# Substitutions in a minibinder against a UPAR/Ly6 domain-containing protein

The target was a eutherian UPAR/Ly6 domain-containing protein.

Target sequence: MSLLFLLGIASLVWTSNGEFQKRLTEPTVFCYECTRYHLGLCYDGMRTCNLGNQQSCATENIYVLTVKGRSAYYYSKLSCMTNCEDGNILTFELRRELICCKHNNYCNIPIGS

Starting binder sequence: QNHLSPEERLKSWAEAARELLKKMPKSMPKERKQEILESIAVANGADVKVYRAFLEIVDEILN

Predicted structure:
Amino acid sequence: MSLLFLLGIASLVWTSNGEFQKRLTEPTVFCYECTRYHLGLCYDGMRTCNLGNQQSCATENIYVLTVKGRSAYYYSKLSCMTNCEDGNILTFELRRELICCKHNNYCNIPIGS
Amino acid sequence: QNHLSPEERLKSWAEAARELLKKMPKSMPKERKQEILESIAVANGADVKVYRAFLEIVDEILN
């Protein structure tokens, strides 16, 4: 049994453990939580949530499409969201813009103030 | 109260919007006036259909 083979296995185990433990000790991220946010005010009272597995801080900006073709801001929803992905979701009457972040506390900052 | 019909709610909010507009500074940008007036419906919990109708009323009030 080769000493080099044993050292190779030990090195792989050492490297994996360091990265695994580093991920396990990453700080918990806190996000804003609000069902209806508009013009600097959370109508249901601003709260916080903390990220669980596969979650990000989310800002969902909701716009109404007027009959004259204007995209009028409606309100925002702020949350901790599982599998959050940046993008836009269009329906006949609404556009929902989703913005995700996860590396800074309260990074789902409400627009305005 | 919110037992009012959507038409009655829209009428009430339109009157509130006209009264609020009278109190706004003339120097305030039109876009800011529009946002503030539109917020009346959002603050009162308008659903999408009622909000869309109110947006047309605000457009009329400002234009």

All structures and effects on binding were computed rather than measured.

## 1. S39R and V42K

By the model's reckoning, the S39R/V42K variant was a far weaker binder than the starting design. In helix 2, Val42 had rested against target His38, Tyr43 and Tyr74 and made a backbone hydrogen bond to target Arg36, whereas Ser39 only grazed the surface. The variant had no reliable pose, plausibly because a long, charged lysine suited this aromatic patch poorly, although Arg39 may have contributed.

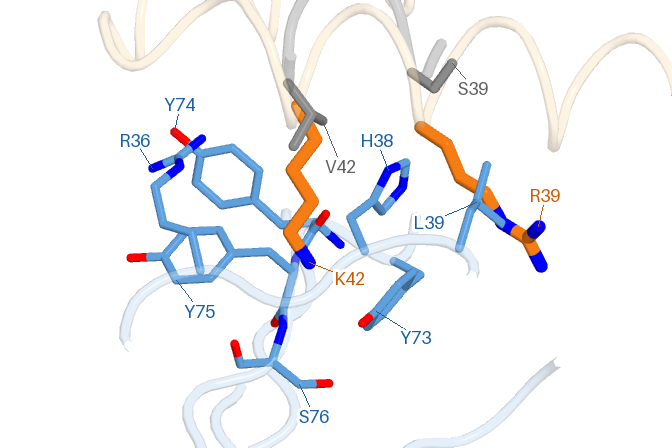
V42K and S39R overlaid on the earlier pose near target Arg36, His38, Leu39 and Tyr74, with old side chains gray, new ones orange and target residues blue. Here and below, any dashes link polar atoms that lie close in one sampled model; the text goes by what most predictions agree on, which may be fewer bonds.

## 2. Y51H

The binder was altered by Y51H, and its predicted grip loosened greatly. Tyr51, in helix 3, had packed against target Val64 and Tyr74 and hydrogen-bonded to the backbone of target Tyr73. The variant could not be placed with confidence, suggesting that the smaller, more polar ring covered this hydrophobic surface inadequately.

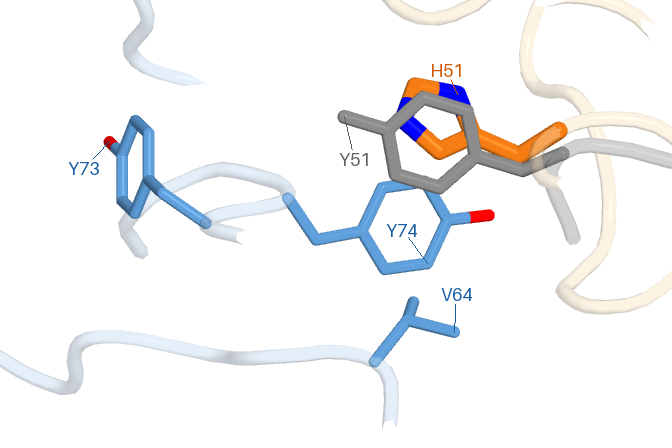
Y51H beside target Val64, Tyr73 and Tyr74.

## 3. V42E and D47L

According to the prediction, V42E with D47L made the binder much worse at holding the target. Glu42 put a carboxylate where valine had met the target's aromatic rings, while Leu47 replaced a loop aspartate that skimmed target Tyr74. No dependable pose emerged. The cost of burying a charge was a likely cause, but the two effects were not separated.

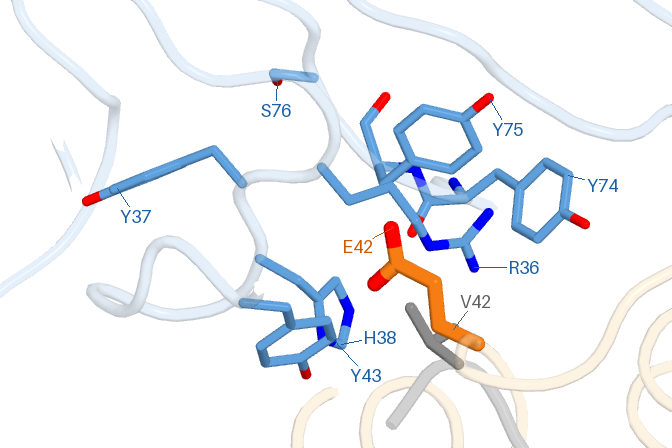
V42E overlaid on the earlier pose near target Arg36, His38, Tyr43 and Tyr74.

## 4. A46N

A46N, applied to the starting design, yielded a looser predicted binder. Ala46, in the loop between helices 2 and 3, had formed a backbone hydrogen bond to target Tyr74. The variant's placement was uncertain, but a larger, polar side chain may have disturbed the loop's close approach.

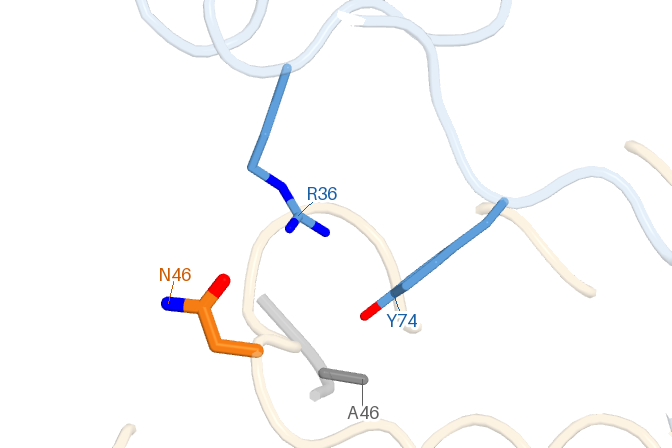
A46N overlaid on the earlier pose near target Arg36 and Tyr74.

## 5. E35Q and Y51F

For the E35Q/Y51F variant, the computed strength of binding grew. In helix 2, Gln35 packed against target Leu39, which Glu35 had only brushed, perhaps because a neutral amide was easier to bring near leucine. Phe51 kept the contacts with target Val64 and Tyr74 but lost the hydrogen bond to target Tyr73, which thus appeared dispensable. Neither substitution could be credited alone, and both entered the current lead.

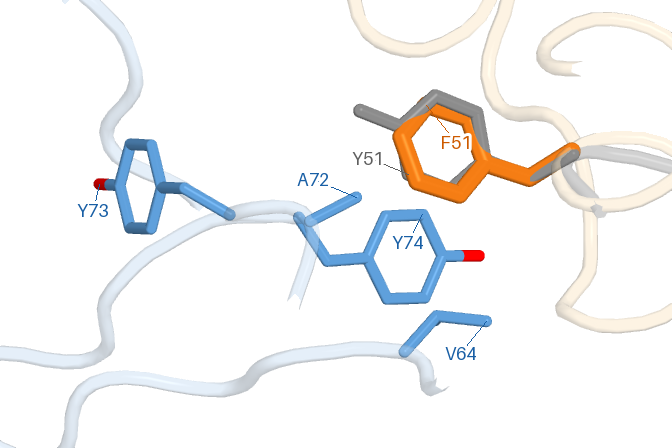
Y51F beside target Val64, Ala72, Tyr73 and Tyr74.

## 6. Q34M and F51L

Together, Q34M and F51L seemed to hurt predicted binding severely. Gln34, in helix 2, had scarcely reached target Arg70, whereas Phe51 had lain against target Val64 and Tyr74. No convincing pose was found. Leucine is hydrophobic but lacks a flat ring, so shape may have mattered at position 51, though an effect of Met34 was not excluded.

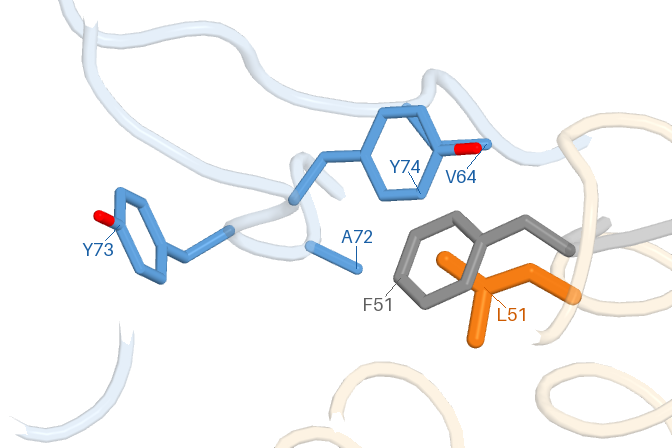
F51L beside target Val64, Ala72, Tyr73 and Tyr74.

## 7. S39A and A46Q

The S39A/A46Q variant was modelled as a far weaker binder than the current lead. Ser39 had lightly touched target His38, Leu39 and Tyr43, and the Ala46 backbone had bonded to target Tyr74. The new contacts were unresolved. As with A46N, a larger side chain may have crowded the loop, but losing the serine hydroxyl could also have mattered.

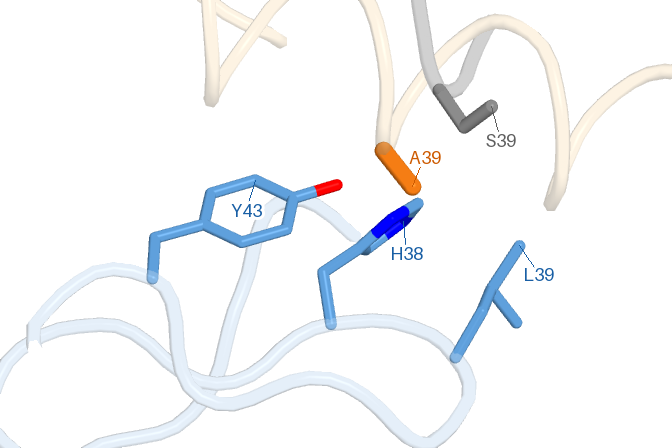
S39A overlaid on the earlier pose near target His38, Leu39 and Tyr43.

## 8. V42W and E56D

V42W and E56D were introduced, and the binder's computed grip slackened sharply. Val42 had nestled against target His38 and Tyr74, while Glu56, in helix 3, had marginal contact with target Val67. The variant lacked a credible pose. Tryptophan was possibly too bulky for the valine's site, although its effect was not isolated.

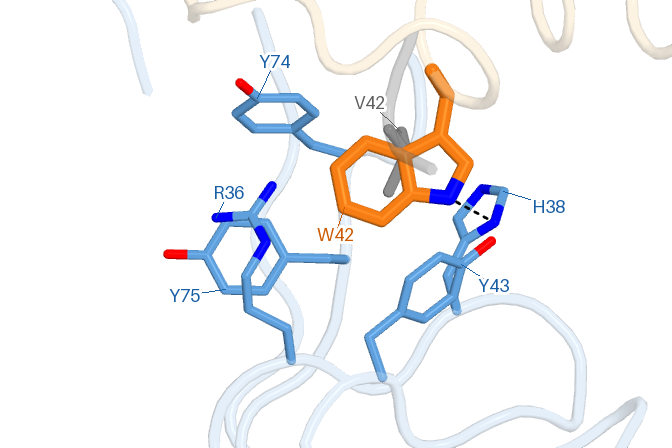
V42W beside target Arg36, His38, Tyr43 and Tyr74.

## 9. R32F and E38Y

R32F and E38Y were predicted to make the binder better at holding the target. Both lay in helix 2. Arg32 had grazed target Leu39, and Phe32 made no lasting contact. Tyr38 gave up the Glu38 salt bridge to target Arg70 and only brushed target Ala72 and Tyr73.

The gains appeared at binder Gln35, which now hydrogen-bonded to target His38 and to the backbone of target Tyr73, and also packed against that tyrosine. One or both substitutions may have let the helix settle more favorably. The pair was carried forward in the current lead.

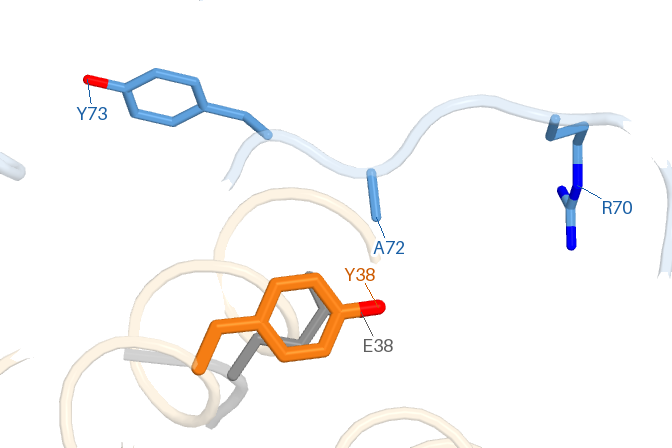
E38Y beside target Arg70, Ala72 and Tyr73.

## 10. V42S

V42S, applied to the current lead, yielded a far looser binder in the prediction. Val42 had sat against target His38, Tyr43 and Tyr74, and with serine no trustworthy pose remained. Since serine could in principle keep the backbone bond to target Arg36, this single substitution pointed to the importance of valine's nonpolar packing.

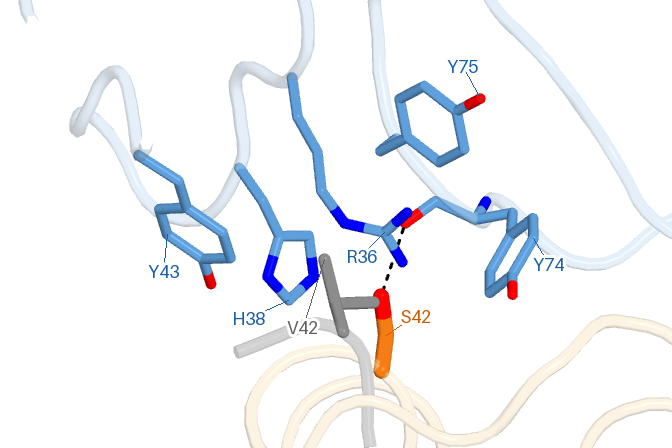
V42S beside target Arg36, His38, Tyr43 and Tyr74.

## 11. Q35D

For the Q35D variant, the expected strength of binding fell. Asp35 still leaned on target Leu39, but lost the hydrogen bonds to target His38 and Tyr73 and the packing against the latter. Aspartate was probably too short, and its carboxylate could not replace the amide as a hydrogen-bond donor.

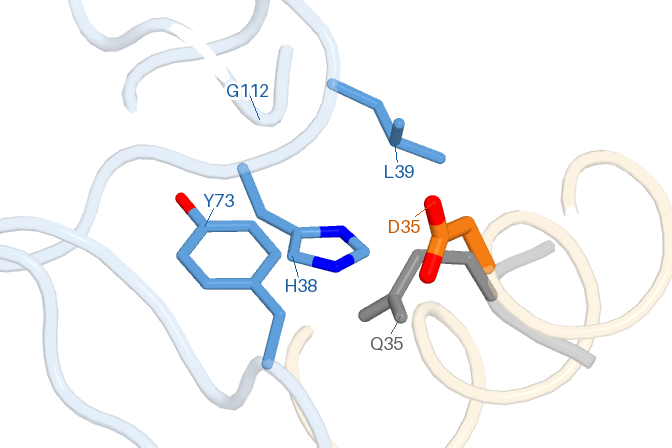
Q35D beside target His38, Leu39 and Tyr73.

## 12. G45I and F51Y

G45I with F51Y appeared to harm modelled binding greatly. Gly45, in the loop, had just reached target Arg36, and Phe51 had covered target Val64 and Tyr74. The variant could not be positioned reliably. Because the starting design had accommodated Tyr51, isoleucine was the likelier cause, perhaps by straining a turn suited to glycine.

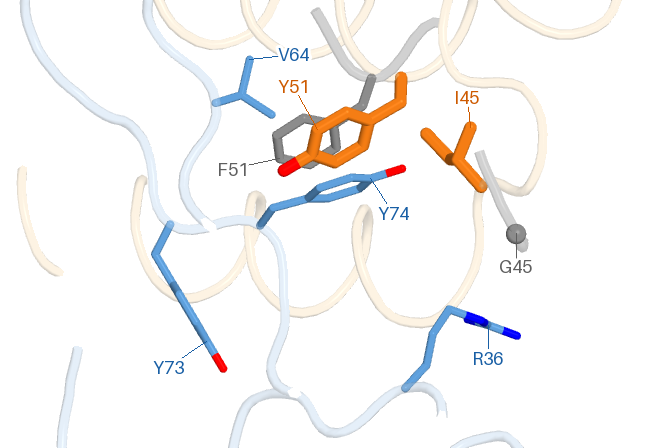
F51Y and G45I overlaid on the earlier pose near target Arg36, Val64, Tyr73 and Tyr74.

## 13. Y38L

By the model's estimate, the Y38L variant was a stronger binder than the current lead, which it replaced. Leu38, like the tyrosine before it, made only glancing contact with target Ala72 and Tyr73. A smaller nonpolar side chain may have fitted more easily here, but the contacts did not explain the gain.

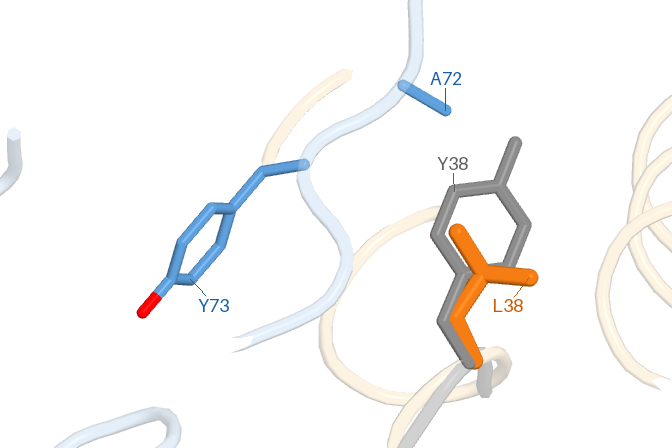
Y38L beside target Ala72 and Tyr73.

## 14. F51S and L55W

The binder was altered by F51S and L55W, and its predicted hold weakened greatly. In helix 3, Phe51 had packed against target Val64 and Tyr74, and Leu55 against target Ala72. No clear binding arrangement emerged. Serine probably left hydrophobic surface uncovered, tryptophan may have crowded the leucine's site, and either could have sufficed.

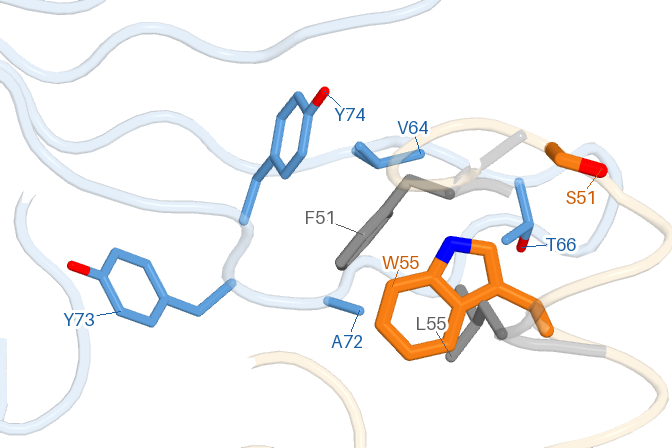
F51S and L55W overlaid on the earlier pose near target Val64, Thr66, Ala72 and Tyr74.

## 15. Q35F and G45Y

According to the calculation, Q35F with G45Y made the binder much worse at holding the target. Phe35 lacked the amide that had bonded to target His38 and Tyr73, and Tyr45 added a large ring where glycine had skimmed target Arg36. With the pose uncertain, lost hydrogen bonds and a distorted loop both remained plausible explanations.

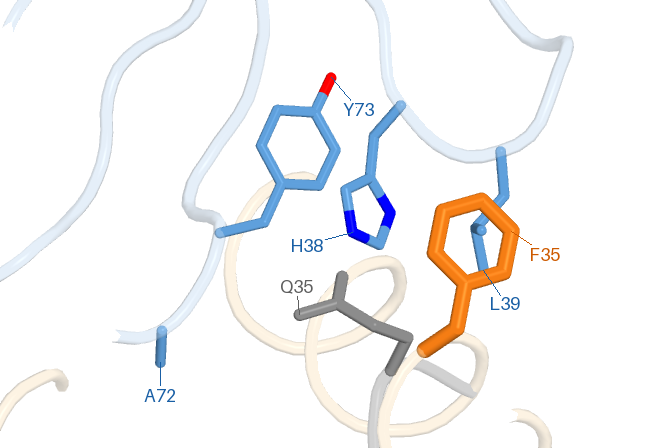
Q35F overlaid on the earlier pose near target His38, Leu39, Ala72 and Tyr73.

## 16. Q35E and V42K

Q35E and V42K, applied together, yielded a far looser predicted binder. Glu35 kept glutamine's length but lost the donor group suited to the backbone of target Tyr73. Lys42 introduced positive charge where valine had packed against target Arg36, His38, Tyr43 and Tyr74. No reliable pose was obtained, and both substitutions may have contributed.

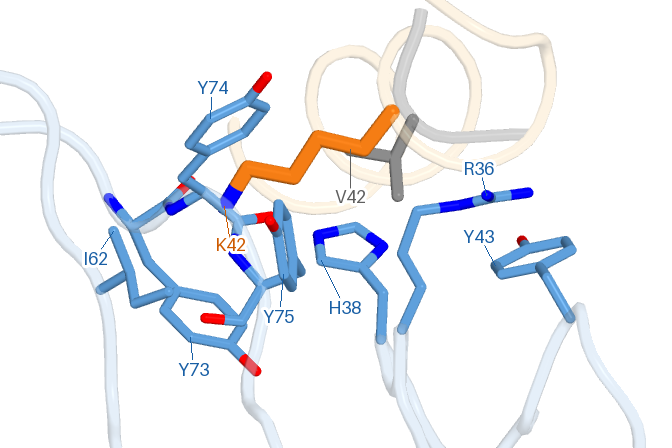
V42K overlaid on the earlier pose near target Arg36, His38, Tyr43 and Tyr74.

## Final design and target preferences

The best design was variant 13, which carried R32F, E35Q, E38L and Y51F relative to the starting design. It was predicted to bind far better than that design, and its interface was modelled with confidence.

Final binder sequence: QNHLSPEERLKSWAEAARELLKKMPKSMPKEFKQQILLSIAVANGADVKVFRAFLEIVDEILN

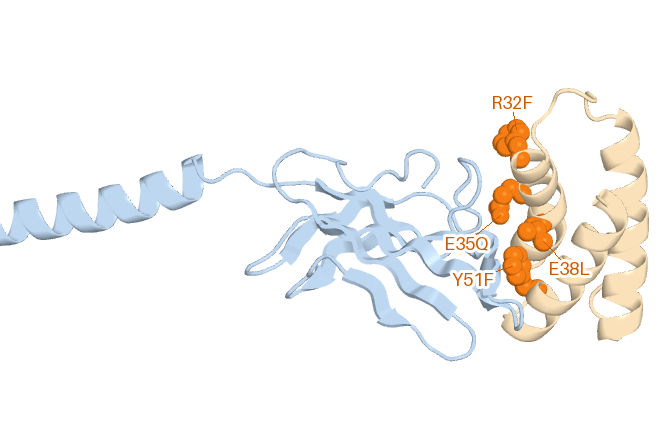
The final complex, with the target pale blue, the binder pale orange and side chains differing from the start shown as orange spheres.

The predictions favored a binder that gathered nonpolar side chains around target Tyr74. Compact Val42 met that ring along with target Arg36, His38 and Tyr43, while Phe51 spanned target Tyr74 and Val64. At binder position 35, they favored glutamine, whose neutral amide reached target His38 and the Tyr73 backbone. At binder position 38, leucine was preferred to tyrosine, and the original salt bridge appeared unnecessary.

The binder's loop held target Tyr74 through backbone hydrogen bonds from Ala46, Asp47 and the adjoining Val48, and fared best with small residues at positions 45 and 46. Further contacts, not tested individually, joined binder Ala43 to target Tyr43, Val48 to target Glu93 and Leu94, Arg52 to target Val64 and Leu65, Leu55 to target Ala72, and Asp59 to target Arg70 through a salt bridge.

Single substitutions argued against Ser42, His51, Asn46 and Asp35 in the binder. Less directly, paired substitutions suggested that the predictions also disfavored charge or bulk at position 42, loss of the ring at 51, and large side chains at 45.